Mutating a minibinder against an Xre/MbcA/ParS-like antitoxin

The target was an antitoxin Xre/MbcA/ParS-like toxin-binding domain-containing protein from Pseudomonadota.

Target sequence: MTHAQLAQSKVVSGFVDSLQEPRTPYISPKRLSQALGVKVANLAQLTGVHRNTLRNPSSERLQGRMREMVKVISAATELTGDVDKAIYWYRNEPIADYGHRTAAELVAGGQVEAVLAFIRDLENGARG

Starting binder sequence: SSSDLKELLKKVIMAIIDGSKVPKDEIKELKKKLREGLKDNPDLLNYFLSRLDRIEKYYEEQEQ

In silico complex, binder last:
Amino acid sequence: MTHAQLAQSKVVSGFVDSLQEPRTPYISPKRLSQALGVKVANLAQLTGVHRNTLRNPSSERLQGRMREMVKVISAATELTGDVDKAIYWYRNEPIADYGHRTAAELVAGGQVEAVLAFIRDLENGARG
Amino acid sequence: SSSDLKELLKKVIMAIIDGSKVPKDEIKELKKKLREGLKDNPDLLNYFLSRLDRIEKYYEEQEQ
């Protein structure tokens, strides 16, 4: 067991903890939007839900979409060791294999598993 | 091995994110594996156990 692996787990879990409500396992849309540097109203586009869904922060649809976003950002953070770099990548870096769309665009379009598989390939050294 | 613990911690973090969607039996199994895998790191063990406990407490509150 390496200190780097434990340190990365602490970084990722700290990020997740900062997004969740203190007394429930729900993700806070306000905290997530703040972490992403966007207004809460803009979260609809990033989550791929209708704006009306934001009226109920605990709705299963919104929560499920935010969980998908957080899973992708968390997986990227484990690889980078840096939450800010992972968020930048999530929002801005085109992925050539997916028509130069960003991870955010893919997740909003329902392709979260494709992005997670891509991150696993990077982690496992598919650069051979 | 370190690979096994790395995979365990990934599963635990994913479970923490999934929250109330994680079956009660899976939470209990993850806690058991954490006690075995992190016995030499009690601060980190206690942190993850408390996060999983939060999910279990939520289930208990919903049943009441």

All structures and outcomes here are computational predictions, and none was tested experimentally.

1. The first mutation was L to F at position 9 of the binder, where the leucine in helix 1 rested against target S9. Predicted affinity fell, and the starting design was kept. F9 reached target M1 as well as S9, while binder S2 lost its contact with M1. The larger ring may have shifted how this end of the helix sat.

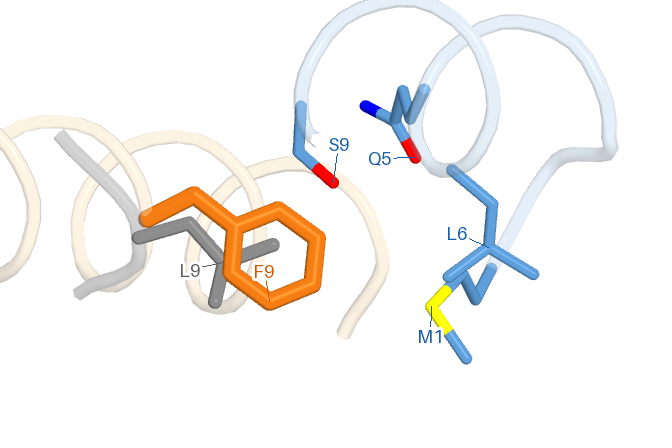
L to F at binder position 9, with the old side chain in gray, the new one in orange, and target M1, Q5, L6 and S9 in blue. In every panel, a dashed line is a polar contact in that particular model; the text goes by what most predictions agree on, which may be fewer bonds.

2. This step combined S to N at position 2 with L to A at position 44. Binder S2 had touched target M1, and L44, in helix 3, had lain against target L6 and K10. The pair outperformed the starting design in silico and was carried forward. N2 only grazed the target. A44 still met target L6, now joined by binder L38 and N41, and binder Y47 gained contact with target K10. The smaller alanine may have let its neighbors settle closer, although neither mutation was tested alone.

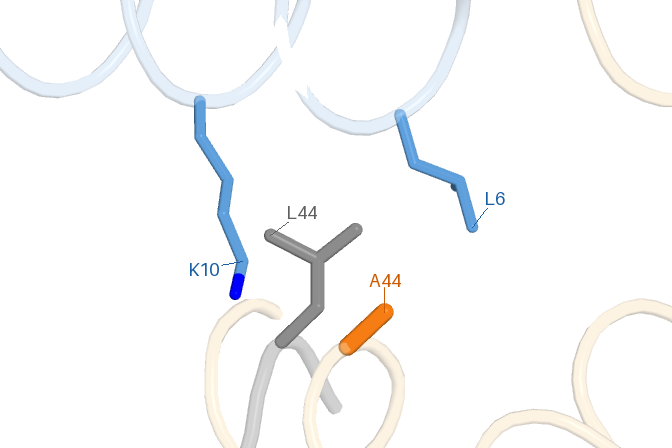
L to A at binder position 44, beside target L6 and K10.

3. Next came L to N at position 9 and K to R at position 10. Binder L9 had touched target S9, while binder K10 lay against target E78 and formed a salt bridge with E123. Predicted affinity decreased sharply from the best design so far, and both were dropped. N9 hydrogen-bonded to target S9, and R10 paired with both glutamates but approached the positive target R120. Binder L38 and N41 lost target L6. Charge repulsion or the loss of a hydrophobic side chain could have outweighed the new polar contacts.

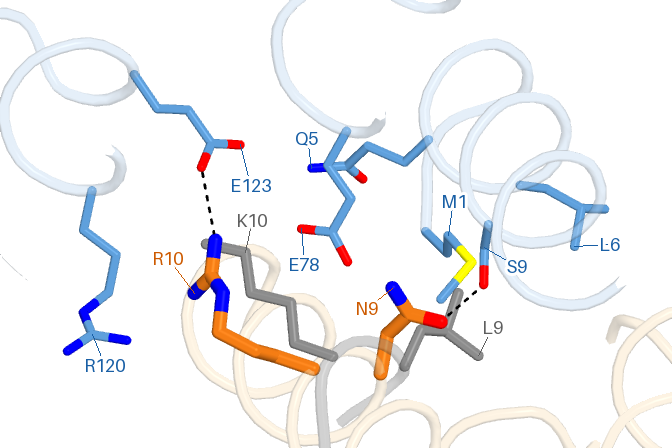
L to N at binder position 9 and K to R at position 10, among target residues including S9, E78, R120 and E123.

4. The mutations were S to K at position 20, a loop residue that skimmed target P25, and A to V at position 44, which touched target L6. Together they were predicted to be neutral and were not kept. Binder K20 found no lasting partner, while V44 reached target L6 and K10. Binder K10 gained a salt bridge to target E78, but those from binder D18 to target R67 and binder K21 to target E60 were lost. Gains and losses may have cancelled.

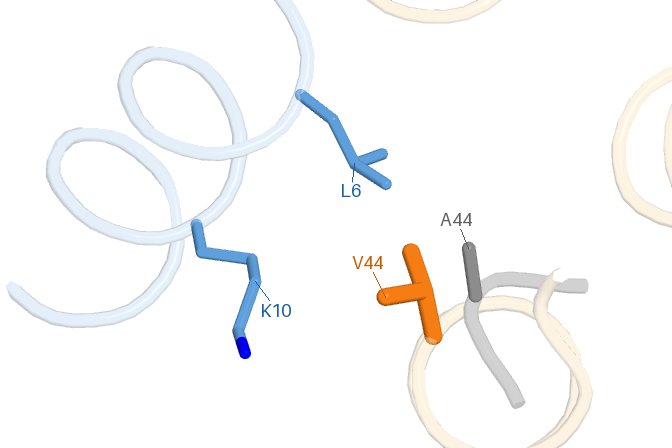
A to V at binder position 44, with target L6 and K10.

5. I to F at position 17 was paired with Y to E at position 58. Binder I17 had nestled among target V16, R67, V70 and K71, and binder Y58 had rested on target P25. The variant underperformed the best design so far by a wide margin in silico and was discarded. It could not be placed reliably on the target. Phenylalanine may have crowded the isoleucine's site, or glutamate may have removed useful ring packing against the proline.

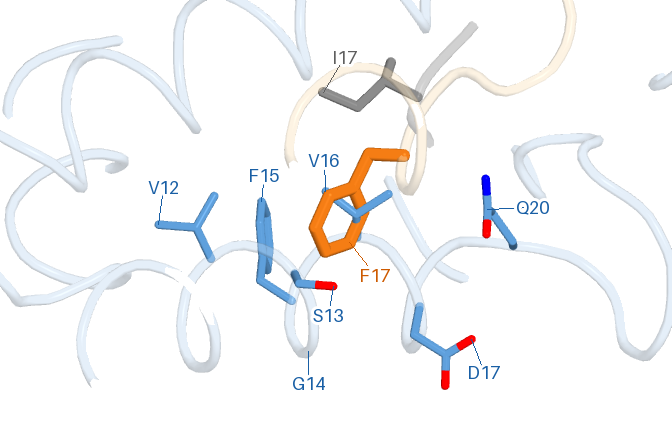
I to F at binder position 17, overlaid on the earlier design's pose near target residues including V12, V16 and Q20.

6. This step made K to E at position 6 and K to R at position 21. Binder K6 had touched target Q5 and formed a salt bridge with E123, while binder K21 paired with target E60 near the positive R67. Predicted affinity held about level, and neither was retained. E6 sat near the like-charged target E123 but gained a salt bridge to R127 and a hydrogen bond to Q5, which perhaps compensated. R21 reproduced the lysine's contacts.

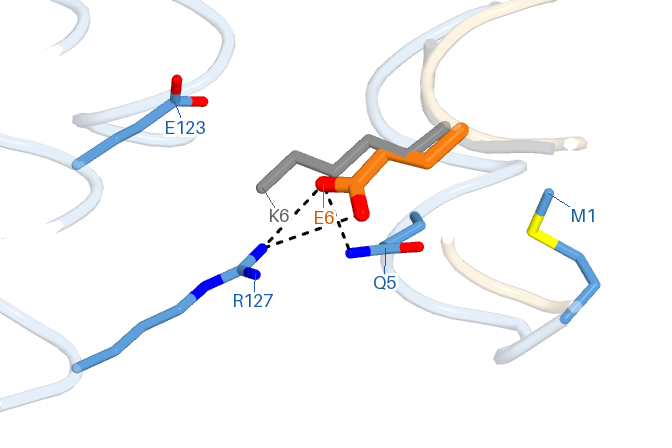
K to E at binder position 6, with target M1, Q5, E123 and R127.

7. K to P at position 21 replaced the loop lysine that paired with target E60. The mutation was predicted to weaken binding, so lysine stayed. P21 made no stable contact, and the salt bridge from binder D18 to target R67 disappeared, as did contacts from binder Y47 to target K10 and binder R51 to target S13. Besides removing a charge, proline may have constrained the loop in a way that affected distant contacts.

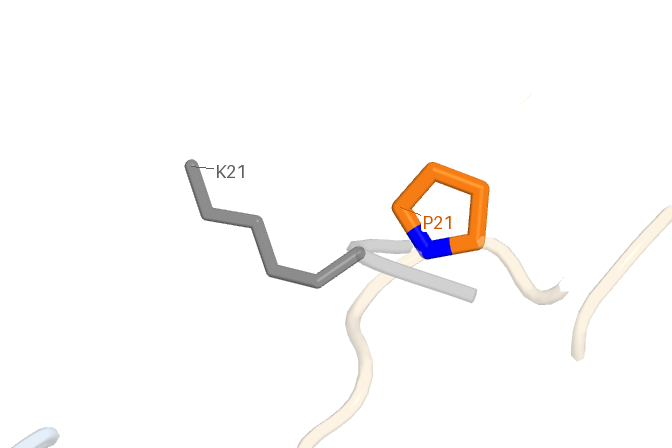
K to P at binder position 21, with the old binder overlaid on the new pose and no target residue close enough to draw.

8. I to L at position 13 came with R to Y at position 54. Binder I13 had sat against target S9 and V12, and binder R54 had formed a salt bridge with target D17. Predicted affinity decreased, and the pair was set aside. L13 kept the old contacts and added target S13, whereas Y54 left D17 for target R23. Some packing around target L6 and K10 also went. The lost salt bridge was a plausible cause, though leucine's different branching could have contributed.

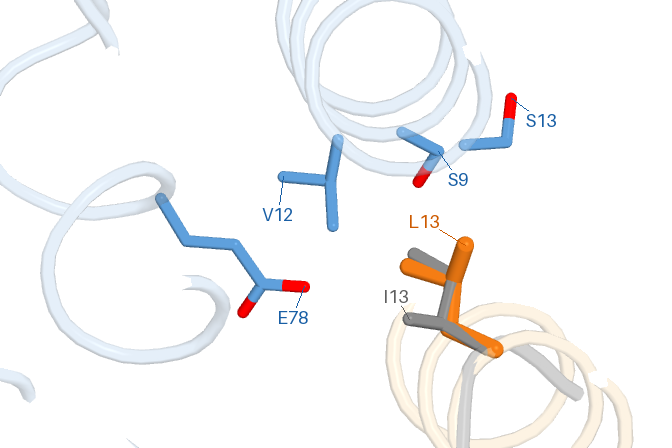
I to L at binder position 13, with target S9, V12, S13 and E78.

9. M to S at position 14 shortened a helix 1 side chain that lay against target K71. The change was predicted to be neutral and was not adopted. S14 hardly reached K71, which suggested that the methionine's contact contributed little.

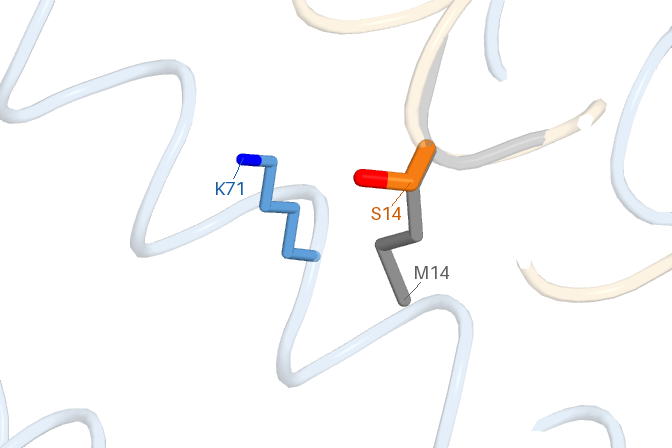
M to S at binder position 14, next to target K71.

10. Y to W at position 47 altered a helix 3 residue that touched target K10 and S13 and hydrogen-bonded to the latter. Predicted affinity rose, making this the best design so far. W47 preserved those interactions and extended to target G14, although binder R51 stopped hydrogen-bonding to target S13. The broader ring probably covered more of the target helix, where glycine leaves room for a close approach.

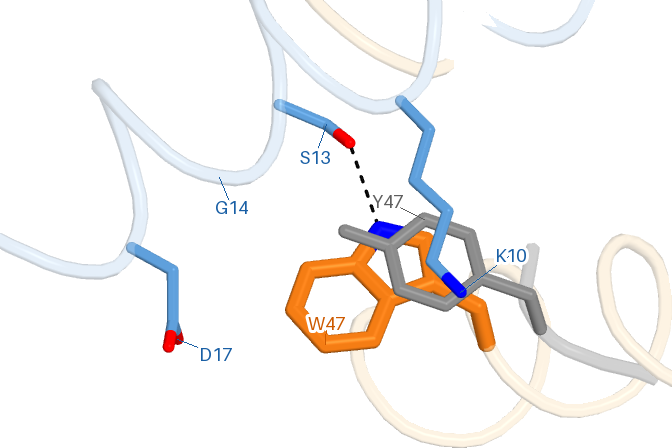
Y to W at binder position 47, facing target K10, S13, G14 and D17.

11. The next mutation was S to L at position 20, where serine lightly brushed target P25, Y26 and R67. Predicted affinity was essentially unchanged, and serine was kept. L20 made only glancing contact with P25 and Y26. Binder R54 gained target T24, while binder Y58 lost its hydrogen bond to target Y26. The added hydrophobic surface apparently found little to bury against.

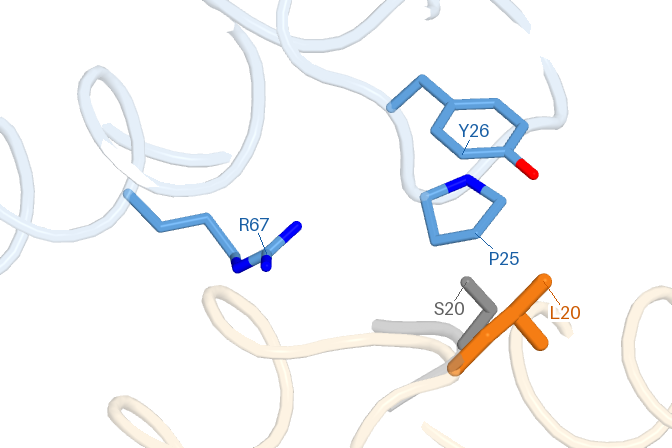
S to L at binder position 20, near target P25, Y26 and R67.

12. S to F at position 20 replaced the same serine at the fringe of target P25, Y26 and R67. This was predicted to be strongly deleterious and was dropped. F20 scarcely met P25. Binder W47 lost target G14 and its hydrogen bond to S13, and binder F48 traded target S9 for S13. Since leucine had been tolerated, as had lysine in a paired change, the rigid ring may have been harder to accommodate without shifting the binder.

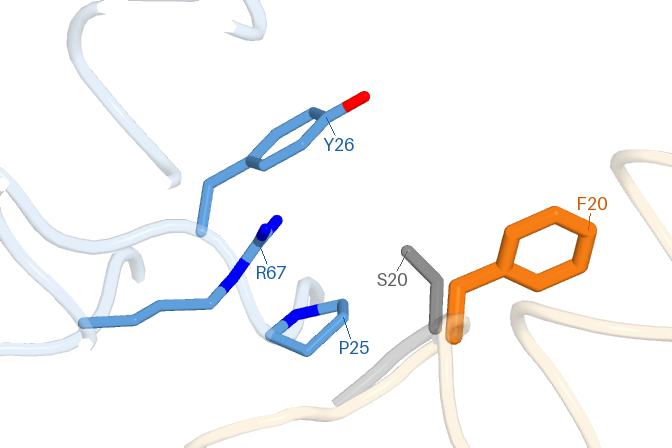
S to F at binder position 20, near target P25, Y26 and R67.

13. This step joined K to G at position 10 with I to W at position 55. Binder K10 had engaged target E78 and E123, whereas binder I55 only just reached target P25. Predicted affinity fell steeply, and neither mutation survived. No dependable binding arrangement emerged. Glycine removed the charge that paired with E123 and could have loosened helix 1, while tryptophan might have been too bulky for its site.

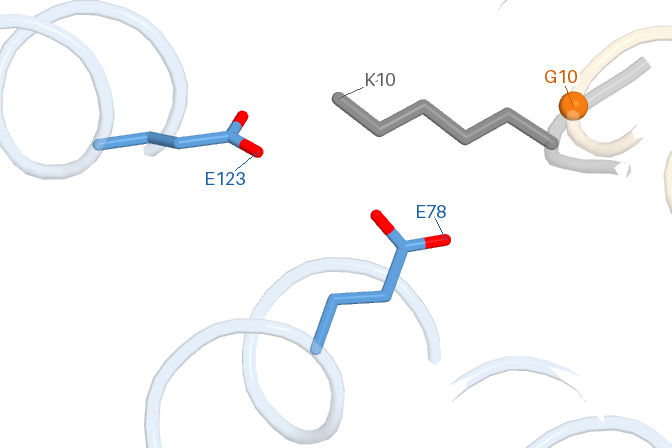
K to G at binder position 10, with target E78 and E123.

14. N to F at position 2 was made alongside W to S at position 47. Binder N2 had touched target M1 and hydrogen-bonded to its backbone, and W47 had covered target K10, S13 and G14. In silico, the variant underperformed the best design so far, which remained in place. F2 spread over target M1, T2 and Q5, but S47 had no persistent contact. Losing the aromatic ring at 47 likely cost more than any gain at position 2.

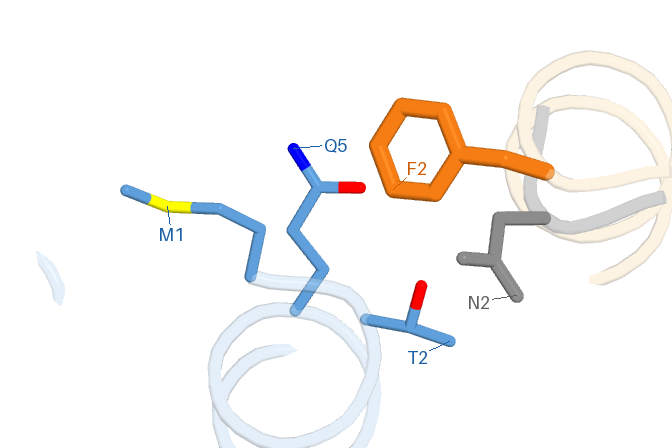
N to F at binder position 2, with target M1, T2 and Q5.

15. The mutations were M to L at position 14, which touched target K71, and I to N at position 17, which sat among target V16, R67, V70 and K71. They were predicted to weaken binding greatly and were discarded. The binder's placement was too uncertain to read contacts from. Because position 14 had tolerated serine, a polar asparagine facing the target's valines was the likelier cause, though it was not tested alone.

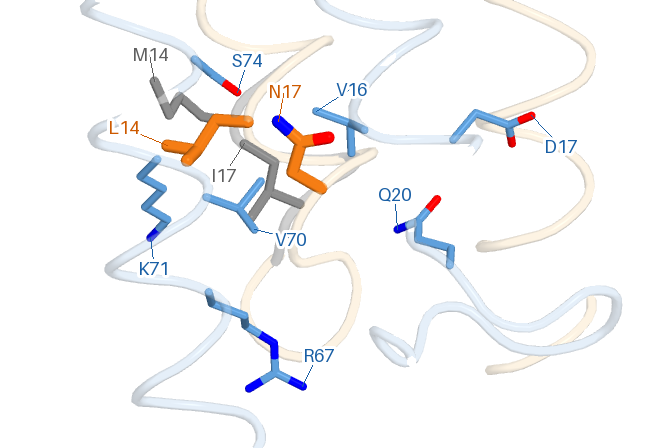
M to L at binder position 14 and I to N at position 17, overlaid on the earlier design's pose near target residues including V16, R67, V70 and K71.

16. G to V at position 19 accompanied R to Y at position 51. Binder G19, in the loop, had only marginal contact with target P25, while binder R51 lay against target D17 in a salt bridge. A large decrease in predicted affinity followed, and both were rejected. The complex had no reliably predicted geometry. Tyrosine could not replace the charge pairing, and valine may have resisted a backbone turn open to glycine; either could have been responsible.

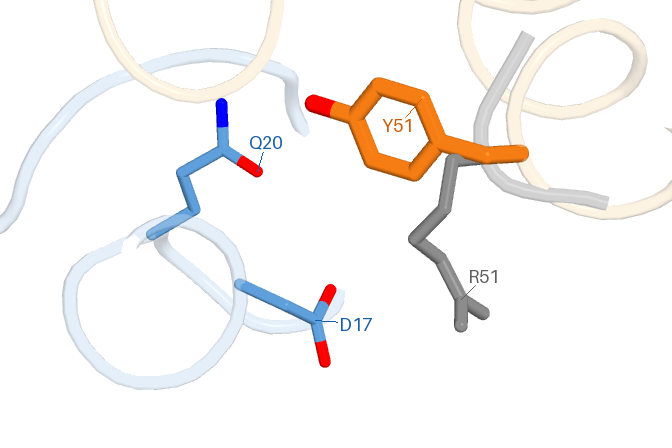
R to Y at binder position 51, overlaid on the earlier design's pose beside target D17 and Q20.

17. W to Y at position 47 was combined with Y to R at position 59. Binder W47 had covered target K10, S13 and G14, and binder Y59 had no consistent target contact. Predicted affinity increased over the best design so far, and both were kept. Y47 held target K10 and S13, including the hydrogen bond, but no longer reached G14, and R59 found no steady partner. The contacts did not explain the gain. Since this variant differed from the step 2 design only at position 59, R59 appeared helpful, perhaps through overall charge or helix stability. It was never tried with W47.

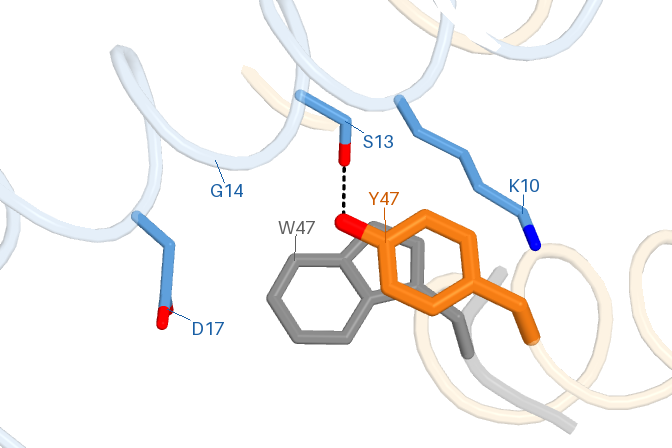
W to Y at binder position 47, facing target K10, S13, G14 and D17.

The step 17 design was the best overall and far outperformed the starting binder in silico, with a confidently predicted interface. Its net mutations were S to N at position 2, L to A at position 44 and Y to R at position 59.

Final binder sequence: SNSDLKELLKKVIMAIIDGSKVPKDEIKELKKKLREGLKDNPDALNYFLSRLDRIEKYREEQEQ

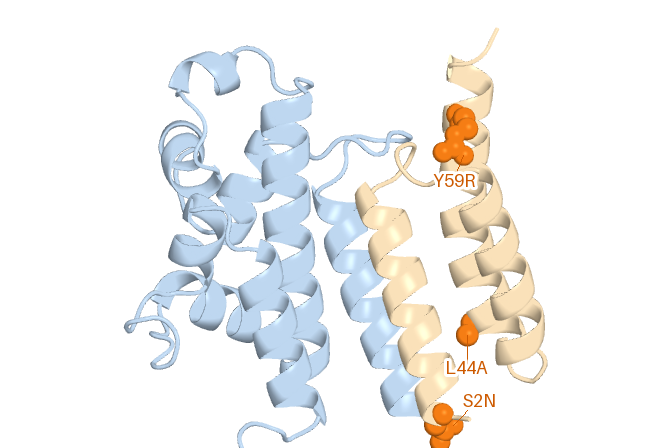
The whole final complex, with the target in pale blue, the binder in pale orange, and side chains that differ from the start as orange spheres.

Against this target, the predictions favored an interface carried mainly by binder helices 1 and 3. On helix 1, they favored aliphatic side chains: L9 and I13 against target S9, with I13 also reaching V12, and I17 among target V16, R67, V70 and K71. On helix 3, they favored tyrosine or tryptophan at 47 over target K10 and S13, a small residue such as alanine or valine at 44 beside target L6, and retention of Y58 against target P25. Complementary charges completed the preferred interface: binder K10 with target E123, binder D18 with target R67 and K71, lysine or arginine at 21 with target E60, and binder R51 and R54 with target D17. Arginine at 59 was favored without any steady contact, and position 14 tolerated serine.

The predictions argued directly against phenylalanine at binder position 9 or 20 and proline at 21. They also discouraged a polar residue at 9, an aromatic or polar residue at 17, serine at 47, and removal of the positive charges at 10, 51 and 54, although these warnings, like the preferences at 13, 44 and 58, rested on paired mutations and were less certain.